The target is a sporulation protein from Ectobacillus.

Target sequence: MLDKFMAKLGKGAADVYLQLPEDTFHLGEIVSGSVIVKGGKVEQHINNIKLELYRGFSNLTMGEQLLISAVPVVKESFVIAPHETKTFPFTITLPTEMDWDDEHEFYFVTNLDIDAGKDDHQKTVITLLPPSM

Starting minibinder sequence: MRLEDVRNKEDAVAYTYLAIASAKSNEGRDAIMKEIIAEVAKISEALARKAEDILNGARQTGKYKAQGRGLMRLLGRKLSFEELMRLARLVSQ

All structures and binding effects described here are computed predictions, and none has been measured in an experiment.

The first mutant combines Q60R and Q67Y, and predicted affinity falls sharply. In the starting binder, Gln60 on helix 3 rests against the target's Pro130, while Gln67 on helix 4 hydrogen-bonds to the target backbone at Leu128. Both replacements are bulkier, but the mutant cannot be placed reliably on the target, so their contacts are unknown. The starting sequence remains the working design.

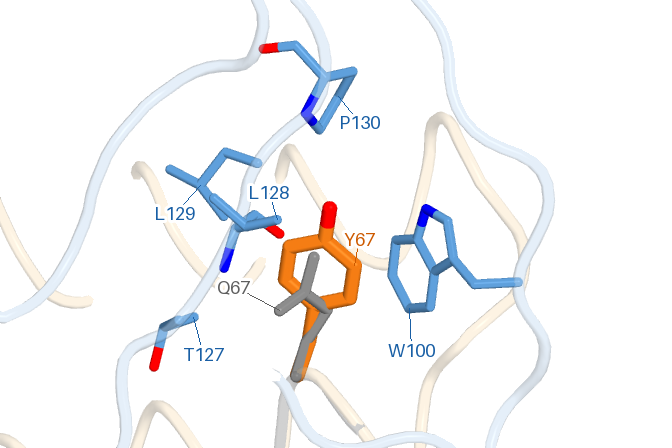
Q67Y laid onto the earlier design's pose, with the old side chain gray, the new one orange, and target residues Trp100 and Thr127 to Pro130 blue. Throughout, dashed lines are the polar contacts of just the one model drawn; the text follows the consensus of the predictions, so the two can differ.

The pair D53E and L74K is predicted to be beneficial. Leu74 on helix 4 only grazes the target's Asp23, whereas lysine lies against it and forms a salt bridge. Position 53 on helix 3 stays peripheral, and the binder's Arg73 loses its hydrogen bond to target Thr127. The new charge pair is a plausible source of the gain, although neither edit is tested alone. Both enter the working design.

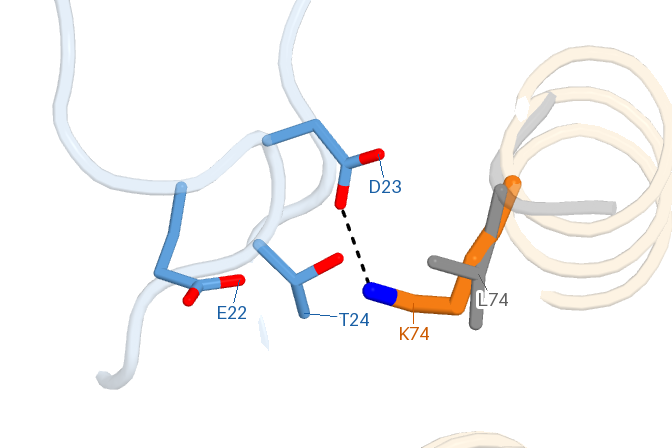
L74K beside target residues Glu22, Asp23 and Thr24.

Applied to this new background, Q60R and Q67Y are again predicted to be strongly deleterious. No dependable binding mode replaces the one in which the glutamines meet the target's Pro130 and Leu128, so Glu53 and Lys74 do not rescue the pair.

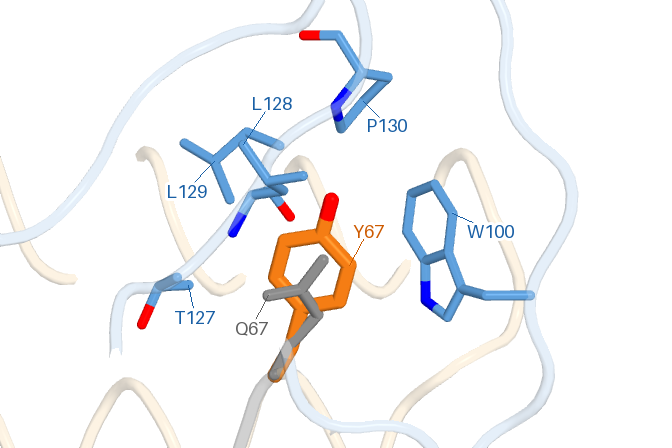
Q67Y superimposed on the earlier design's pose, with target Trp100 and Thr127 to Pro130.

A mutant carrying G57A and Q60R is expected to be a much weaker binder. On helix 3, alanine packs against the target's Leu129 and Pro130, which glycine hardly reaches, but Arg60 keeps little of the glutamine's contact with Pro130. The binder's Lys63 also stops packing against target Asp102, and its Arg69 loses a hydrogen bond to target Ser58. These losses may outweigh the added packing, and neither edit is kept.

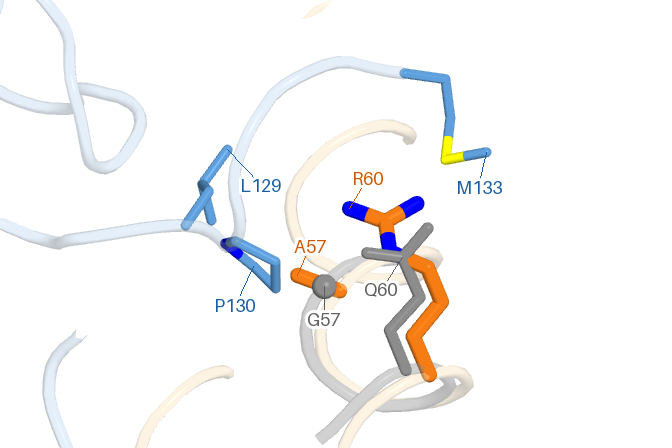
G57A and Q60R near target residues Leu129, Pro130 and Met133.

With Q67Y alone, predicted affinity falls steeply. Gln67 bonds to the target's Leu128 backbone, while the tyrosine mutant has no trustworthy pose from which to read a cause. In this background, the edit is enough to produce the loss without Q60R.

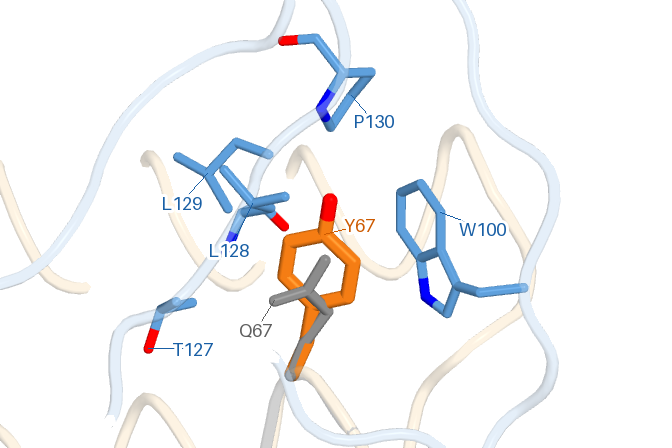
Q67Y overlaid on the earlier design's pose among target Trp100, Thr127, Leu128, Leu129 and Pro130.

When L18Q accompanies G57A, predicted affinity rises. The Ala57 methyl group again meets the target's nonpolar Leu129 and Pro130, and alanine generally suits a helix better than glycine. Position 18 on helix 1 makes no lasting target contact as either residue. Elsewhere, the binder's Arg69 leaves target Ser58 and forms a salt bridge with Glu105, while its Arg73 and Lys74 gain hydrogen bonds to target Thr127 and Thr24, respectively. The credit cannot be divided, and both edits join the working design.

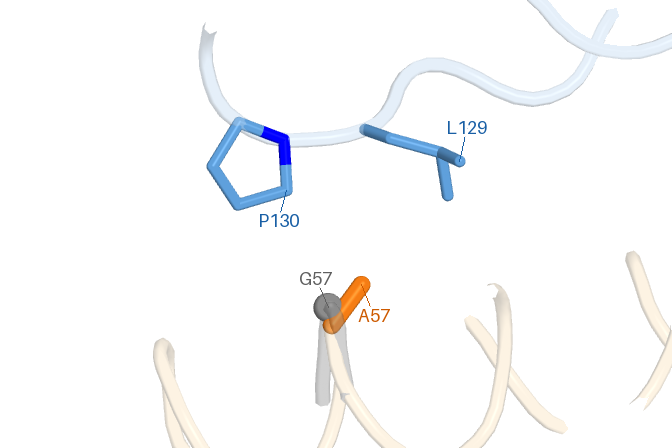
G57A next to the target's Leu129 and Pro130.

E53D with I54Y is predicted to be highly deleterious. Both original helix 3 residues skim the target's Leu129, and Ile54 also brushes its Thr24. A large ring at 54 may be hard to accommodate, but the modelled complex is too uncertain to show this.

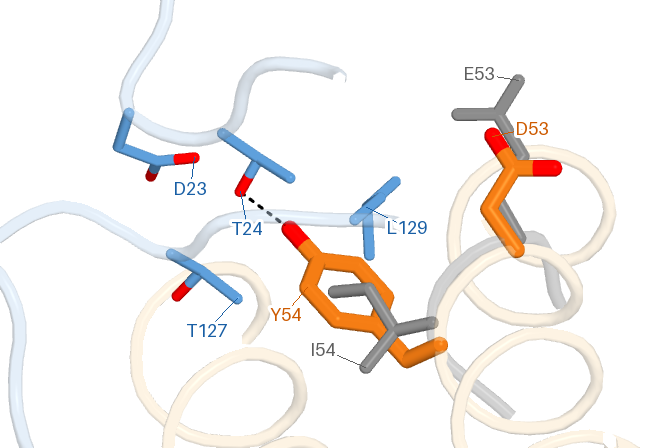
I54Y and E53D with target residues Asp23, Thr24, Thr127 and Leu129.

Q67Y is tried on the current working design, and predicted affinity rises greatly. Tyrosine preserves the glutamine's hydrogen bond to the Leu128 backbone and adds packing against the target's Trp100, Thr127, Leu128 and Leu129. An aromatic ring with a polar tip seems well matched to this largely nonpolar patch with its accessible backbone. The binder's Ala66 also gains contact with target Trp100, although its Ala57 and Thr61 ease away from target Leu129 and Pro130, respectively.

Only L18Q and G57A distinguish this mutant from the earlier one made with Q67Y alone, so the benefit depends on one or both. Perhaps Ala57 seats the helices so that the ring fits. Tyr67 is carried forward.

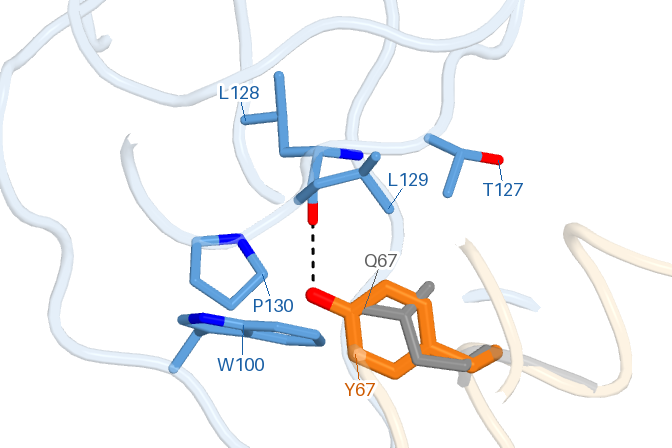
Q67Y among target residues Trp100, Thr127, Leu128, Leu129 and Pro130.

Together, D30E and E53D are predicted to be neutral. Both conserve charge, position 30 on helix 2 has no persistent target contact, and either acid at 53 only skims the target's Leu129. The binder loses the Tyr64 backbone bond to target Asp102 and the Arg69 salt bridge to target Glu105 without evident cost. The working design is unchanged.

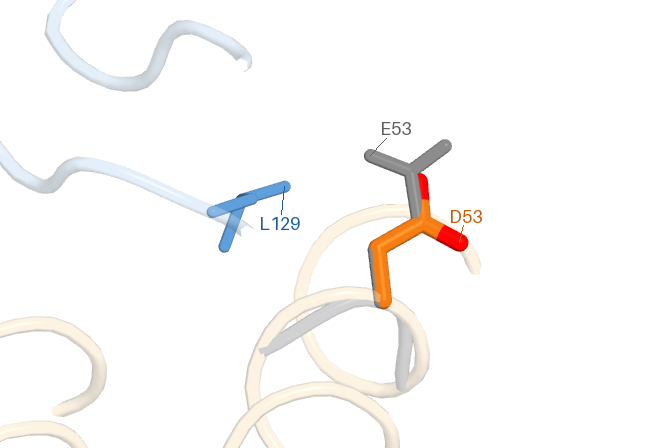
E53D beside the target's Leu129.

K63N and R69Y give a mutant expected to bind far more weakly. In the working design, Lys63 in the loop before helix 4 lies along the target's Trp100, Asp101 and Asp102. The binder's Arg69 touches target Ser58, bonds to the backbone at Asp102 and His104, and pairs with Glu105. Removing positive charges from this acidic neighbourhood may explain why no reliable pose emerges, though the share of each edit is unknown.

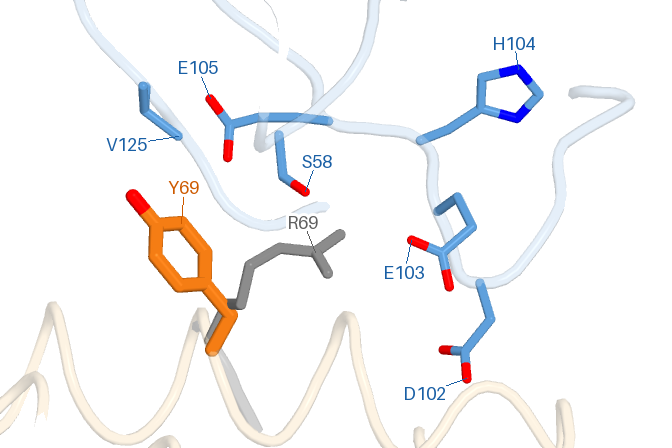
R69Y laid onto the earlier design's pose, with target Ser58, Asp102 to Glu105, and Val125.

Predicted affinity falls with Q60Y and R73Q. Tyr60 retains contact with the target's Pro130, but the shorter, uncharged Gln73 on helix 4 gives up arginine's salt bridge to target Glu105 and its packing against Val125. The binder's Arg69 also loses its bonds to Glu105 and the Asp102 backbone. A new salt bridge from binder Lys50 to target Glu22 apparently does not compensate.

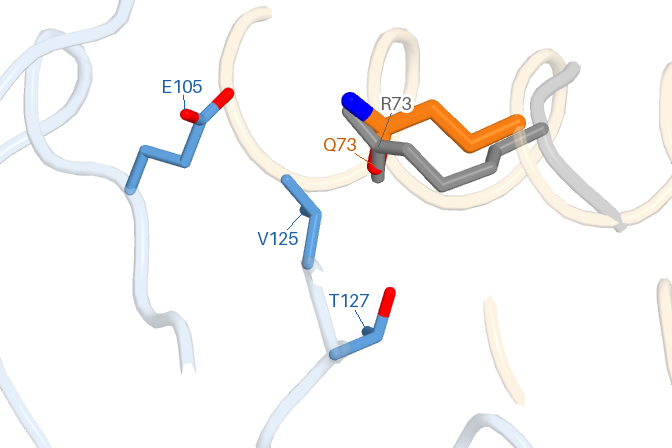
R73Q facing target residues Glu105, Val125 and Thr127.

The charge reversal R77D leaves predicted affinity about the same. On helix 4, a salt bridge with the target's Asp23 gives way to neighbouring negative charges, and the binder's Arg69 loses its pairing with target Glu105. The contacts do not explain this tolerance, although water may screen the charges. Arg77 is retained.

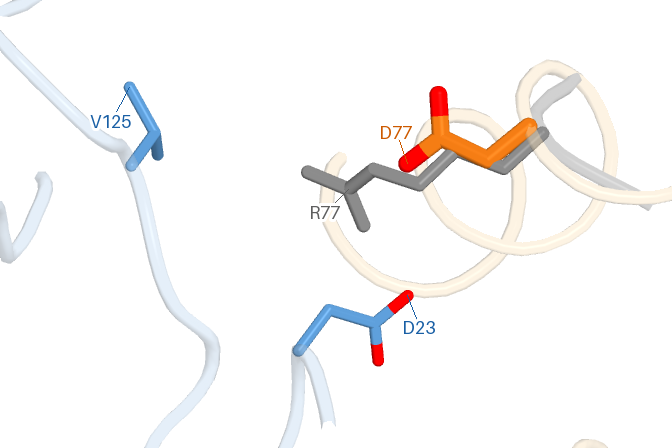
R77D near the target's Asp23 and Val125.

The combination of T61Y and R73K is predicted to be strongly deleterious. Tyr61 on helix 3 makes fuller contact with the target's Pro130 than threonine does, but Lys73 scarcely reaches target Glu105 and Val125, and the binder's Tyr67 loses its packing against target Leu128. Lysine keeps the charge but lacks arginine's reach and flat guanidinium group, which may matter here. Tyr61 could also contribute to the loss.

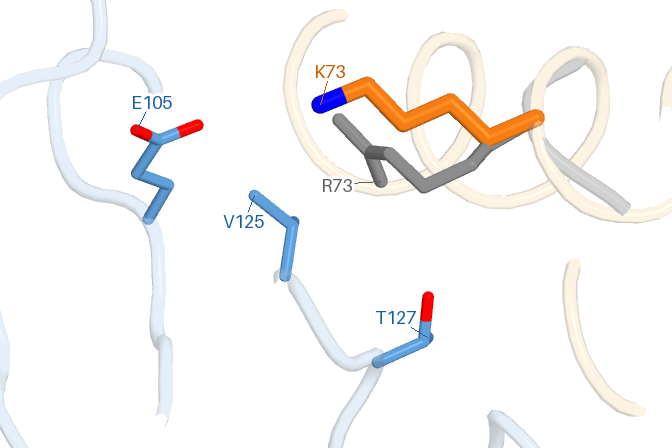
R73K with target residues Glu105, Val125 and Thr127.

With Y64T and Y67S, predicted affinity falls a long way. Thr64, at the start of helix 4, still bonds to the target's Asp102, as a backbone interaction allows. Ser67, however, holds neither the ring's packing nor its hydrogen bond to target Leu128, and the binder's Ala66 parts from target Trp100. The binder's Ala57 and Thr61 regain their earlier packing. The contacts point to the missing ring at 67, without excluding a cost at 64.

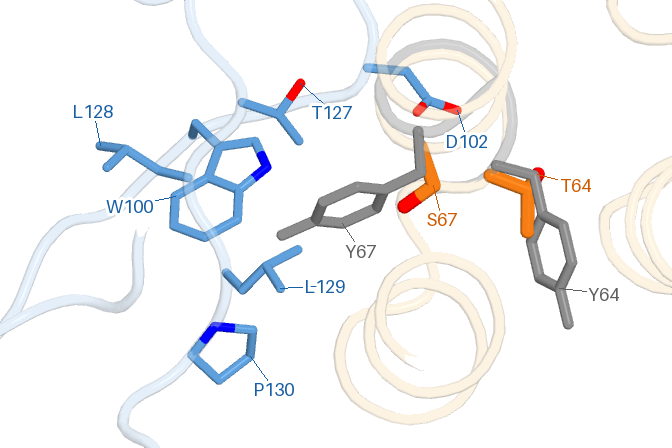
Y67S and Y64T with target Trp100, Asp102 and Thr127 to Pro130.

The mutant with A66F and R73K is expected to be a weaker binder. Phe66 keeps alanine's contacts with the target's Trp100 and Asp102 and extends to His104 and Phe106. Lys73 still lies against target Val125, but neither it nor Arg69 now pairs with target Glu105. The binder's Lys50 and Lys74 gain salt bridges to target Glu22, and its Glu53 settles against target Leu129. Added contacts thus need not improve a design, and the cost could lie in losing arginine, in fitting the ring, or in both.

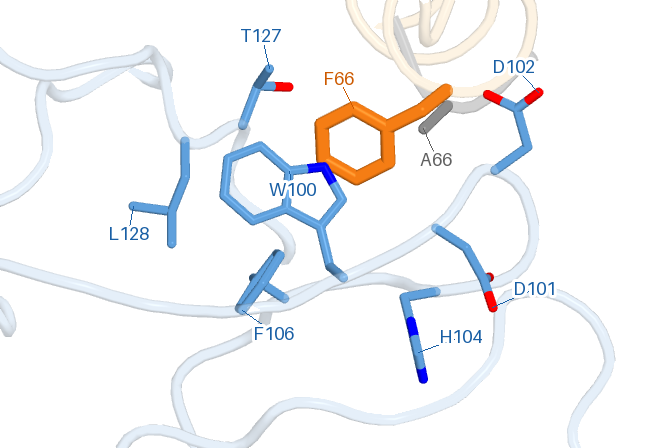
A66F amid target residues including Trp100, Asp102, His104 and Phe106.

R77Y is predicted to be neutral. Tyrosine stays against the target's Asp23 but cannot form arginine's salt bridge. As with R77D, this suggests that the charge pair contributes little, and the edit is not adopted.

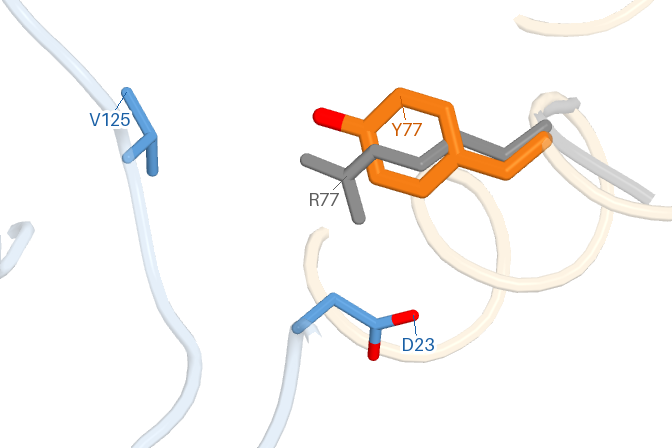
R77Y alongside target residues Asp23 and Val125.

Predicted affinity is essentially unchanged by I54L and K65R. Leu54 packs against the target's Thr127, where isoleucine only brushes Thr24 and Leu129. Arg65 on helix 4 keeps lysine's packing and backbone bond to target Asp102 and adds a salt bridge to it. The contacts do not reveal why these additions bring no net gain, and the working design stands.

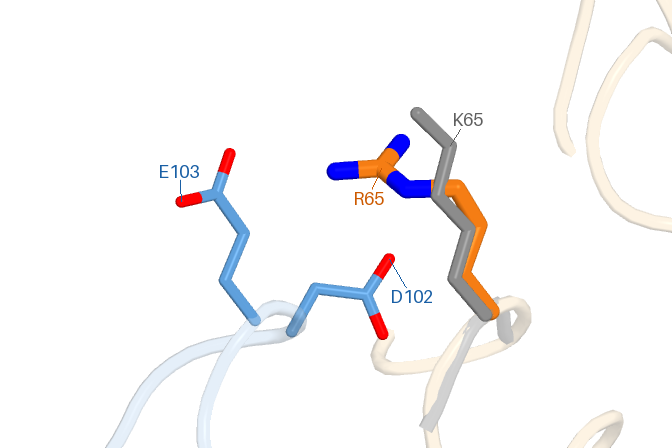
K65R beside the target's Asp102 and Glu103.

Y67G with R73Y is predicted to be severely deleterious. Glycine removes the side chain that covers the target's Trp100 and Thr127 to Leu129, while tyrosine at 73 offers no positive charge to target Glu105. No credible pose is found, plausibly because both regions are disturbed at once.

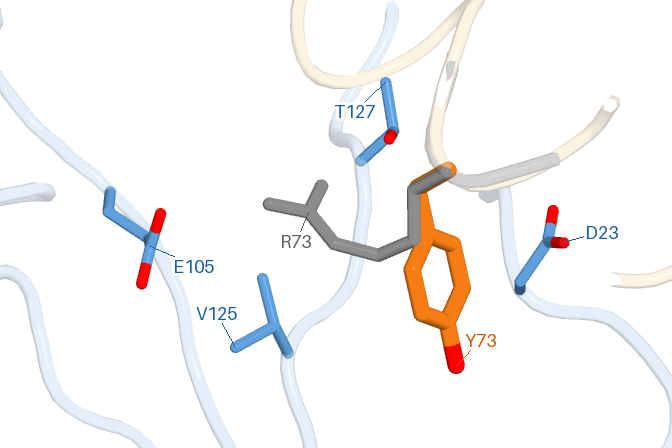
R73Y placed on the earlier design's pose, with target Asp23, Glu105, Val125 and Thr127.

E53K and Y64N yield what is expected to be a much weaker binder. In the working design, Glu53 only grazes the target's Leu129, and Tyr64 bonds to target Asp102 through its backbone. These contacts do not account for so large a loss, and the mutant's placement is too uncertain to interpret.

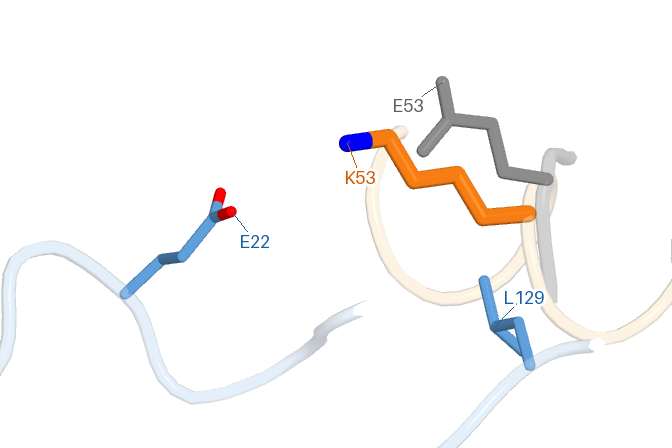
E53K near target residues Glu22 and Leu129.

The best design overall carries L18Q, D53E, G57A, Q67Y and L74K. It has a confidently modelled interface and is expected to be a far stronger binder than the starting sequence.

Final sequence: MRLEDVRNKEDAVAYTYQAIASAKSNEGRDAIMKEIIAEVAKISEALARKAEEILNAARQTGKYKAYGRGLMRKLGRKLSFEELMRLARLVSQ

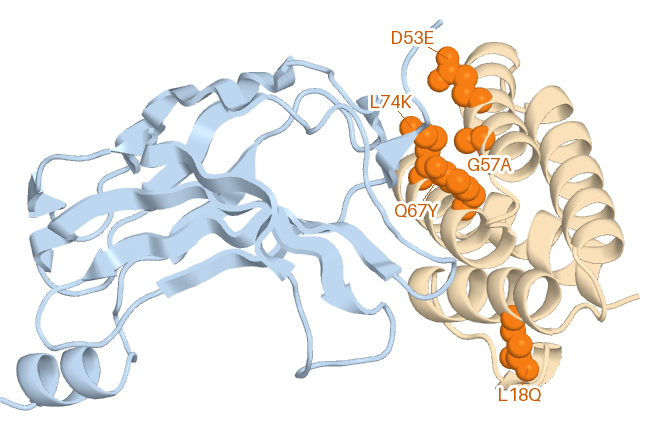
The whole final complex, with the target pale blue, the binder pale orange, and side chains that differ from the start as orange spheres.

The predictions favor a binder whose helix 4 carries most of the interface. Tyrosine at 67 covers the target's Trp100 and Thr127 to Leu129 while bonding to the Leu128 backbone, but it helps only once Gln18 and Ala57 are present. On helix 3, the small Ala57 and Gln60 rest against target Pro130.

The target's acidic surface is met by backbone groups and positive side chains. Binder residues 64 to 66 offer backbone hydrogen bonds to target Asp102, with the binder's Lys63 alongside. Arginines at 69 and 73 reach target Glu105, the former also bonding to the target backbone and the latter lying against Val125. Lysine at 74 pairs with target Asp23, whereas position 77 tolerates basic, acidic or aromatic residues.

The predictions disfavor shrinking Tyr67, replacing Tyr64 or Arg73, changing Lys63 and Arg69 together, and introducing Arg60, Tyr54, Tyr61 or Phe66. Each of these cautions rests on paired edits, so none is established for a single residue.